# Swapping residues in a minibinder against a Chloroflexota protein

The target was the pyridoxamine 5'-phosphate oxidase N-terminal domain-containing protein from Chloroflexota.

Target sequence: MPDSNGAMSPGELRMFLDERHLAIITTNGADGVPHSTPVWYLVENDGALAVIVLTNAVKLRNIERDALVSITIAPETRPYAYARYRGTASVHYDGVDGYPLAMAQRYMGNEPGRTWLEEQGQDPFAVIRLLDSSPQTWSDLELE

Starting binder: SEEEERRRRKEEALRALRDLFVALYADLLDNDDPEANRRRAERALRFMVRLAREAGVSPEELAAIIQRVQERRAPSEKALPRRIMEILRAILAS

Here is the predicted structure of the unmutated complex.
Amino acid sequence: MPDSNGAMSPGELRMFLDERHLAIITTNGADGVPHSTPVWYLVENDGALAVIVLTNAVKLRNIERDALVSITIAPETRPYAYARYRGTASVHYDGVDGYPLAMAQRYMGNEPGRTWLEEQGQDPFAVIRLLDSSPQTWSDLELE
Amino acid sequence: SEEEERRRRKEEALRALRDLFVALYADLLDNDDPEANRRRAERALRFMVRLAREAGVSPEELAAIIQRVQERRAPSEKALPRRIMEILRAILAS
């Protein structure tokens, strides 16, 4: 349960992440300036966040140059909250065949997601994993 | 009832269309391959038009979602939003 400071318990965090939110991934630009873009995310069984990135993406080039990243997840509507994961990302090109379907179904629904991939395929991609054992969290406490 | 189920499906589709377009738009801005971008946008927009039609989302509602996402961009990115709307209009006219 959140305490008076708004931090989420592990169970609350898992429930929050299971909701469909848009995440922001921040990578280190070539000139040292932060590069932030919205992404879809999955939560892995070990608690890592997983993100699909296209092989021609600037964010992927940034990560391959410097794997330190931050991923922040926040809802679009009240109640306000966030979870922020930081650390060294890993980049995976192999063993990732199941991610496109899982991601599409999570965000688009089971049938539209399946149909999307059957018709469009998946452009060349990698999966970015970020494990943070102590993500920073906060949720809005409604006090009278 | 059937009316409540149709409304629910339409609301789910509207959310899915917005989320898909946001992800698409972010990908288009985050690379430097114009031909791949055009192909990816066309494929995605064709799918979105079909999904919208199947869920009872009008072409006007779909265009509004797309325009809302694009309106938050600085004017310096005018070429991409214009190209997206041209592709959408061509799809809808066919």
């Amino acid at each position: 349960m959140p305490d008076s400071n708004g931090a989420m318990s592990p169970g609350e965090l898992r429930m929050f992440l299971d909701e469909r939110h848009l995440a922001i991934i921040t990578t280190n630009g070539a000139d040292g300036v932060p590069h932030s873009t919205p992404v879809w995310y999955l939560v892995e069984n070990d608690g890592a966040l997983a993100v699909i990135v296209l092989t021609n993406a600037v964010k992927l080039r940034n990560i391959e140059r410097d794997a330190l990243v931050s991923i922040t997840i926040a809802p679009e509507t009240r109640p306000y909250a966030y979870a922020r994961y930081r650390g060294t990302a890993s980049v995976h090109y192999d063993g990732v065949d199941g991610y496109p379907l899982a991601m599409a179904q999570r965000y688009m629904g089971n049938e539209p997601g399946r149909t999307w991939l059957e018709e469009q395929g998946q452009d060349p991609f990698a999966v970015i994993r970020l494990l943070d054992s102590s993500p920073q969290t906060w949720s809005d406490l409604e006090l009278e | 009832s059937e009316e409540e189920e149709r409304r629910r499906r339409k609301e789910e589709a509207l959310r899915a269309l917005r989320d898909l377009f946001v992800a698409l738009y972010a990908d288009l801005l985050d690379n430097d391959d114009p031909e791949a971008n055009r192909r990816r946008a066309e494929r995605a927009l064709r799918f979105m038009v079909r999904l919208a039609r199947e869920a009872g989302v009008s072409p006007e509602e779909l265009a509004a979602i797309i325009q809302r996402v694009q309106e938050r961009r600085a004017p310096s990115e005018k070429a991409l939003p214009r190209r997206i709307m041209e592709i959408l209009r061509a799809i809808l006219a066919s």

Every structure and binding effect described here was computed rather than measured.

## Arg50Val

In the starting binder, our first template, Arg50 on helix 2 formed a salt bridge with target Glu119. With Arg50Val, the binder was expected to bind less tightly. Valine made no lasting contact, presumably being too short as well as uncharged, so arginine stayed.

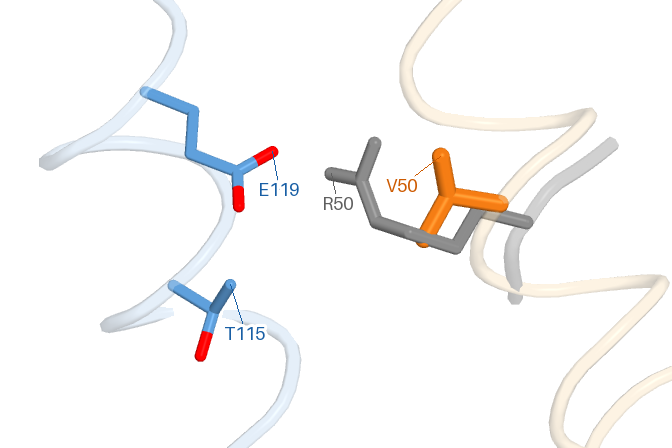
Arg50Val near target Thr115 and Glu119, with the old side chain gray, the new one orange and target residues blue. In every panel, a dashed line is a polar contact in that particular model; the text counts only contacts that most of the models share.

## Asp30Asn

Binder Asp30, on helix 1, hydrogen-bonded to target His35 and the backbones of Val58 and Lys59, touched Thr37 and Val58, and formed a salt bridge with Lys59. Asp30Asn made predicted binding far weaker. No reliable complex emerged. Asparagine nearly matches aspartate in shape, suggesting that charge mattered in this template, which stayed unchanged.

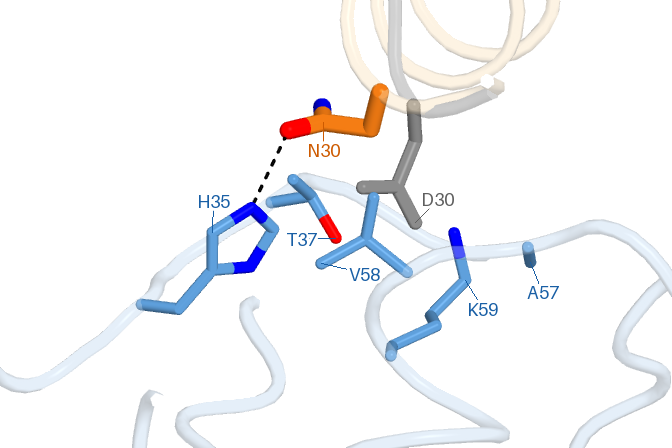
Asp30Asn with target His35, Thr37, Ala57, Val58 and Lys59.

## Asp30Tyr

This swap put an aromatic ring where the same aspartate met target His35 and Lys59. The short version for Asp30Tyr: much worse predicted binding. The binder could not be placed with confidence, perhaps because tyrosine crowded a compact polar site. The swap was dropped.

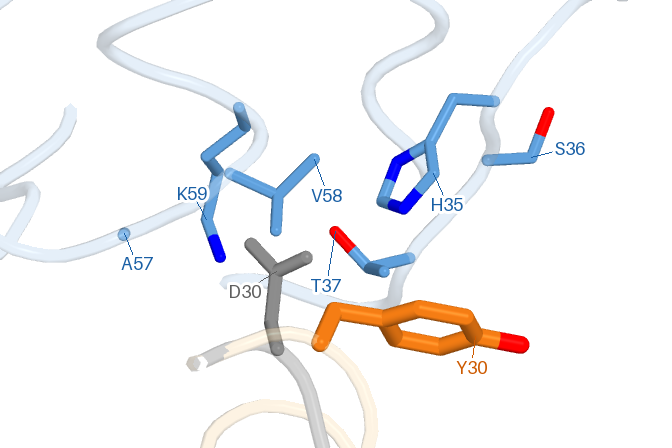
Asp30Tyr with target His35, Ser36, Thr37, Ala57, Val58 and Lys59.

## Arg73Tyr

Binder Arg73, on helix 3, had no consistent partner. Versus the template, the Arg73Tyr design was predicted to be the stronger binder. The ring rested against target Leu22 and Pro38, a nonpolar surface that probably suited it better than a charged side chain. This became the template.

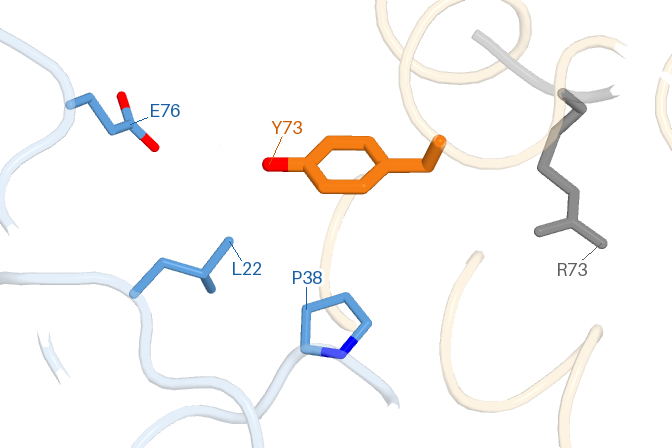
Arg73Tyr near target Leu22, Pro38 and Glu76, with the old binder laid onto the new pose.

## Leu20Glu

Binder Leu20, on helix 1, nestled against target Met108 and Trp116. Leu20Glu: a far worse binder, by prediction. Glutamate touched target Trp40 and Met108 but left Trp116, and binder Arg15, Ala16 and Asp19 also lost packing. Placing a charge among hydrophobic residues was probably costly, and leucine remained.

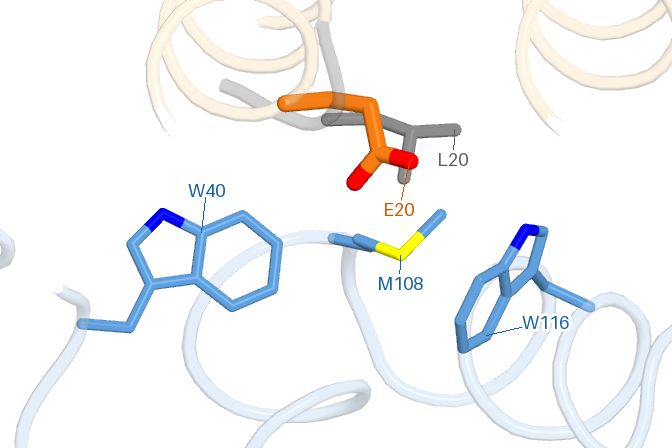
Leu20Glu with target Trp40, Met108 and Trp116.

## Asp30Ser

Binder Asp30 still held target His35, Thr37, Val58 and Lys59. With Asp30Ser, the binder was expected to bind much less tightly. Serine kept only the backbone hydrogen bond to Val58. Binder Asp27 picked up a salt bridge to target Lys59, apparently too little compensation in this setting. The template was retained.

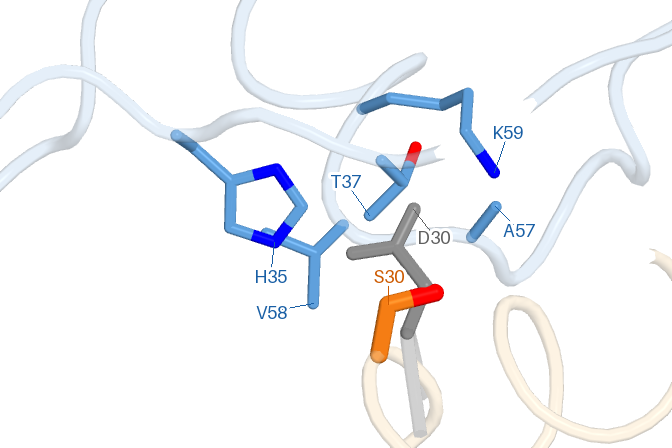
Asp30Ser with target His35, Thr37, Ala57, Val58 and Lys59.

## Arg15Asn, Arg40Tyr and Arg50Ala

Binder Arg15 touched target Arg20 and hydrogen-bonded to its backbone despite their like charges. Binder Arg40 lay against target Leu54 and paired with Asp123, while binder Arg50 paired with Glu119. Together, the swaps made predicted binding far weaker and were discarded. Tyr40 still reached Leu54, but Asn15 and Ala50 had no stable partners. The lost salt bridges probably contributed, though the blame cannot be apportioned.

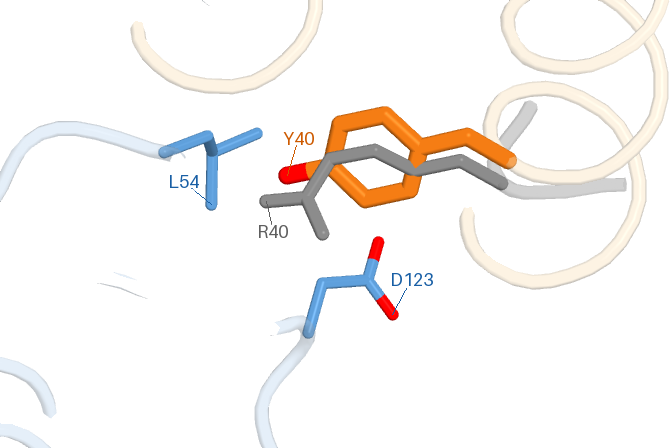
Arg40Tyr with target Leu54 and Asp123.

## Ser76Asn

Ser76 sat in a binder loop without lasting target contacts. The short version for Ser76Asn: little predicted change. Asparagine found no partner either, which likely explains the result, and serine stayed.

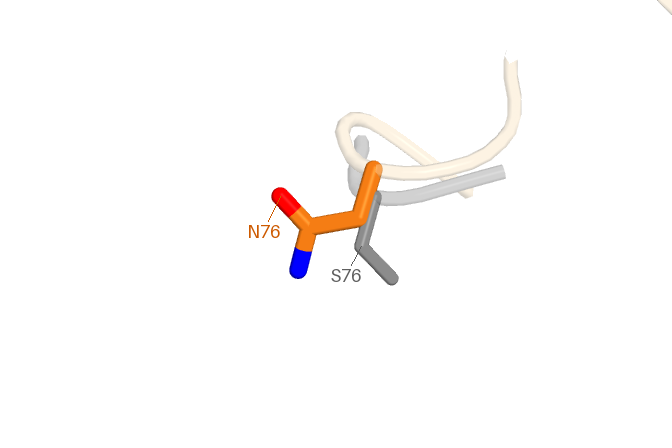
Ser76Asn, with no target residue close enough to draw.

## Asp19Tyr

Binder Asp19, on helix 1, leaned on target Trp40. Versus the template, the Asp19Tyr design was modelled as the stronger binder. Tyrosine spread across target Arg20, Leu22, Trp40 and Tyr107, hydrogen-bonding to the Arg20 backbone and, through its own backbone, to Trp40. The ring probably filled this largely hydrophobic patch better. It joined the template.

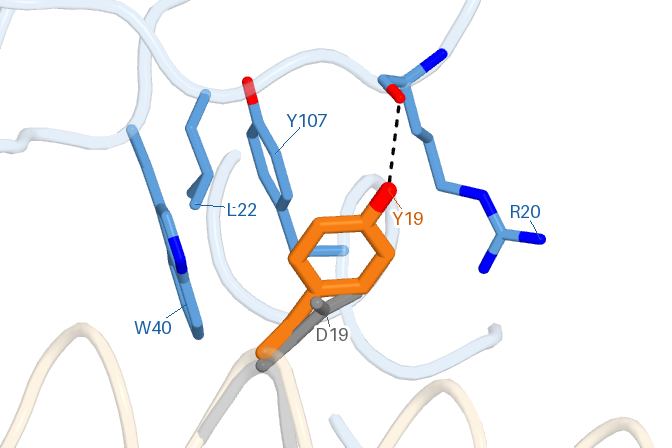
Asp19Tyr with target Arg20, Leu22, Trp40 and Tyr107.

## Ala44Asn

Binder Ala44, on helix 2, touched target Trp116. Ala44Asn: a better predicted binder. Asparagine hydrogen-bonded to that tryptophan. Although mostly nonpolar, an indole ring carries an NH donor, and satisfying it plausibly supplied the gain. The swap was carried forward.

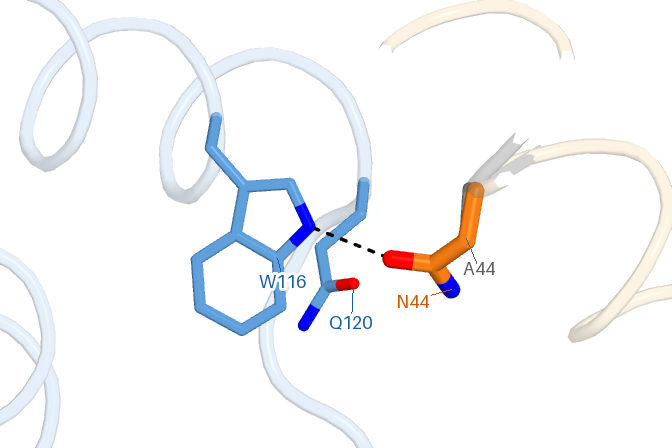
Ala44Asn with target Trp116 and Gln120.

## Arg43Lys

Binder Arg43, on helix 2, formed a salt bridge with target Asp123. With Arg43Lys, the binder was expected to bind about as tightly. Lysine traded the bridge for packing and hydrogen bonds with target Gln120, apparently an even exchange. The template kept arginine.

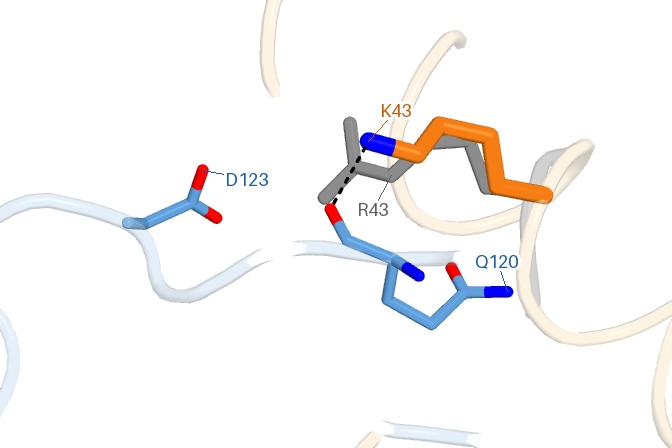
Arg43Lys with target Gln120 and Asp123.

## Phe47Leu

Binder Phe47, on helix 2, covered target Met108, Thr115, Trp116 and Glu119. Phe47Leu made computed binding much weaker. Leucine reached only Trp116, suggesting that this helical surface needed a ring's breadth as well as its hydrophobicity. Phenylalanine stayed.

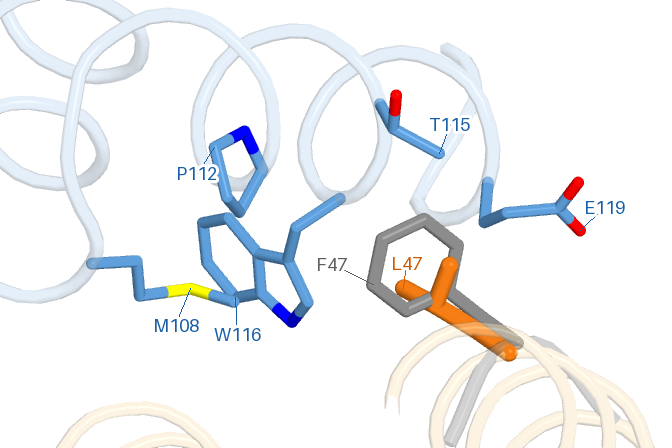
Phe47Leu with target Met108, Pro112, Thr115, Trp116 and Glu119.

## Asn31Tyr

Binder Asn31, in the loop after helix 1, touched target Asn56. The short version for Asn31Tyr: worse predicted binding. Tyrosine additionally reached target Leu54, but binder Asp30 lost its packing against Thr37 and Lys59. Disturbing that neighbor may have outweighed the new contact. The swap was left behind.

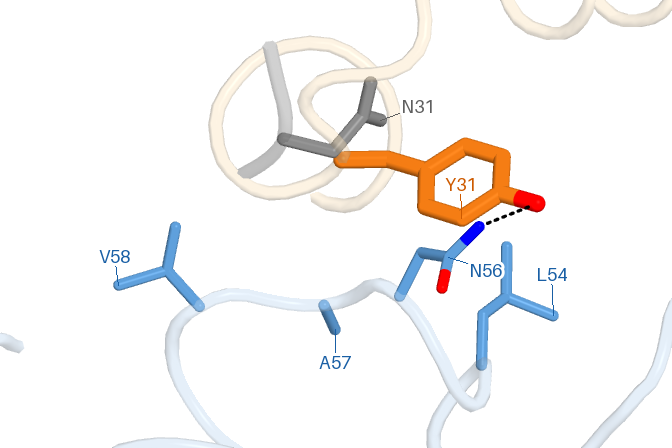
Asn31Tyr with target Leu54, Asn56, Ala57 and Val58.

## Leu20Glu alongside Tyr19 and Asn44

In the updated template, Leu20 still rested on target Met108 and Trp116. Versus that template, the Leu20Glu design was predicted to be much the weaker binder. Glutamate kept both contacts and even hydrogen-bonded to Trp116, so contacts alone did not explain the drop. Stripping water from a carboxylate was the likely cost, and leucine was retained.

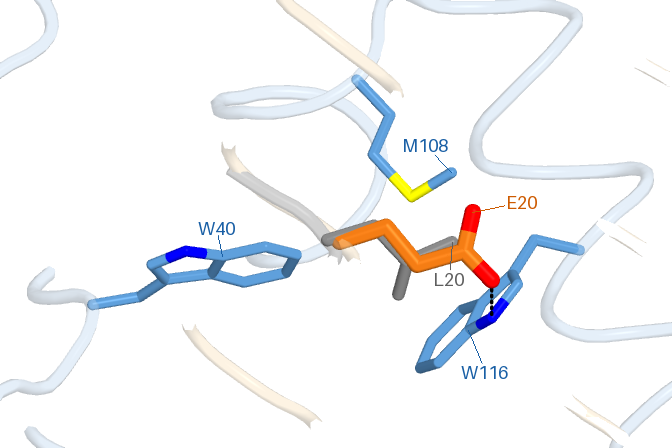
Leu20Glu beside target Trp40, Met108 and Trp116.

## Val22Ala, Ala26Gly and Asp30Ser

Along binder helix 1, Val22 touched target Leu22 and Pro38, Ala26 touched Pro38, and Asp30 maintained its network around His35, Val58 and Lys59. The three swaps together: a better binder, by prediction, and the new template.

Ala22 kept target Leu22, and the Gly26 backbone hydrogen-bonded to target Lys59. Ser30 now bonded to target His35 and the backbones of Val58 and Lys59, while binder Tyr73 also reached target Ile24. Smaller side chains may have let the helix settle closer, giving serine bonds it missed when swapped in alone. No single swap can take the credit.

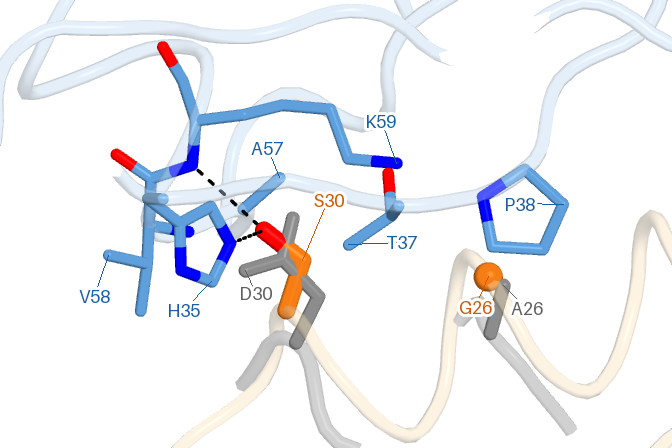
Asp30Ser and Ala26Gly with target His35, Thr37, Pro38, Ala57, Val58 and Lys59.

## Gly26Leu, Arg43Phe and Arg50Asn

Binder Gly26 bonded to target Lys59, Arg43 to target Gln120 and Asp123, and Arg50 to target Glu119. With these swaps, the binder was expected to bind far less tightly. No dependable binding arrangement was found. Crowding at position 26 and the removal of salt-bridging charges were both plausible causes. None was adopted.

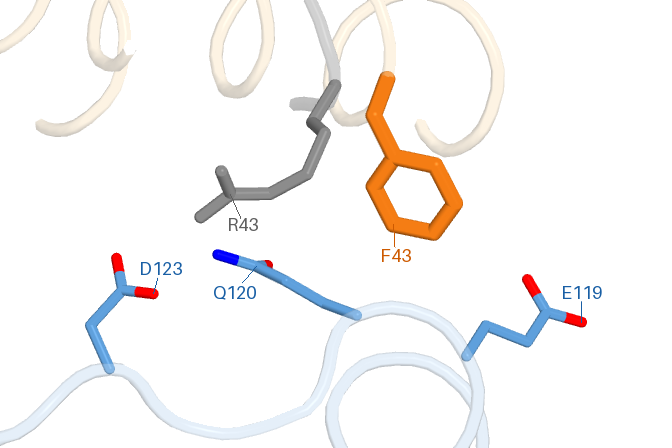
Arg43Phe with target Glu119, Gln120 and Asp123.

## Leu20Ile, Phe47Leu and Tyr73Met

Binder Leu20 and Phe47 shared target Met108 and Trp116, while binder Tyr73 covered Leu22, Ile24 and Pro38. The combination made predicted binding far weaker. Ile20 exchanged target Trp116 for Trp40, Leu47 touched only Trp116 and Gln120, and Met73 kept only Pro38. Poorer shape matching was the likely cause. Phe47Leu had already fared badly alone, but the other swaps were never isolated. The template stood.

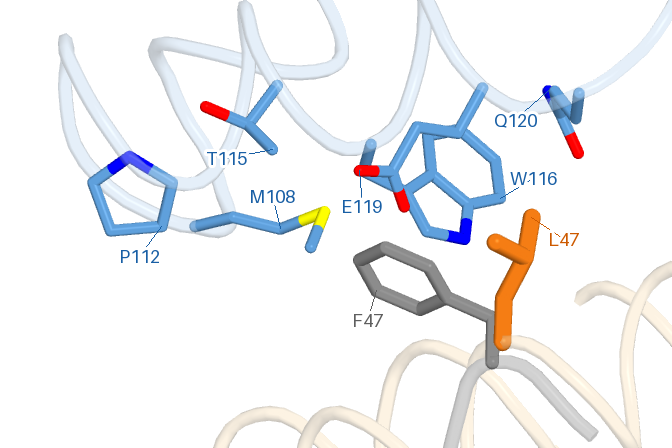
Phe47Leu with target Met108, Pro112, Thr115, Trp116, Glu119 and Gln120.

## The final design and what this target wants

The best design combined Asp19Tyr, Val22Ala, Ala26Gly, Asp30Ser, Ala44Asn and Arg73Tyr. It was predicted to bind far better than the start, with a confidently modelled interface.

Final sequence: SEEEERRRRKEEALRALRYLFAALYGDLLSNDDPEANRRRAERNLRFMVRLAREAGVSPEELAAIIQRVQERYAPSEKALPRRIMEILRAILAS

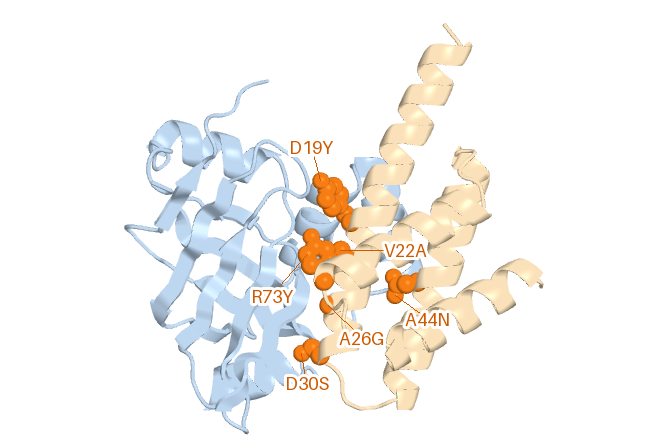
The final complex, with the target pale blue, the binder pale orange and side chains that differ from the start as orange spheres.

The predictions favored well-fitted hydrophobic side chains: binder Leu20 and Phe47 against target Met108 and Trp116, Tyr19 across target Leu22, Trp40 and Tyr107, and Tyr73 over target Leu22, Ile24 and Pro38. Around these, they favored a hydrogen-bonding asparagine at binder position 44 and an arginine at 50 facing target Glu119. Binder Arg40 and Arg43 paired with target Asp123, although lysine served about equally at 43.

Near target His35 and Lys59, the predictions preferred a compact polar residue at binder position 30: aspartate with its original neighbors or, better, serine together with Ala22 and Gly26. They disfavored glutamate at binder position 20, losing the ring at 47, removing the arginine at 50, and bulky tyrosine at 30 or 31.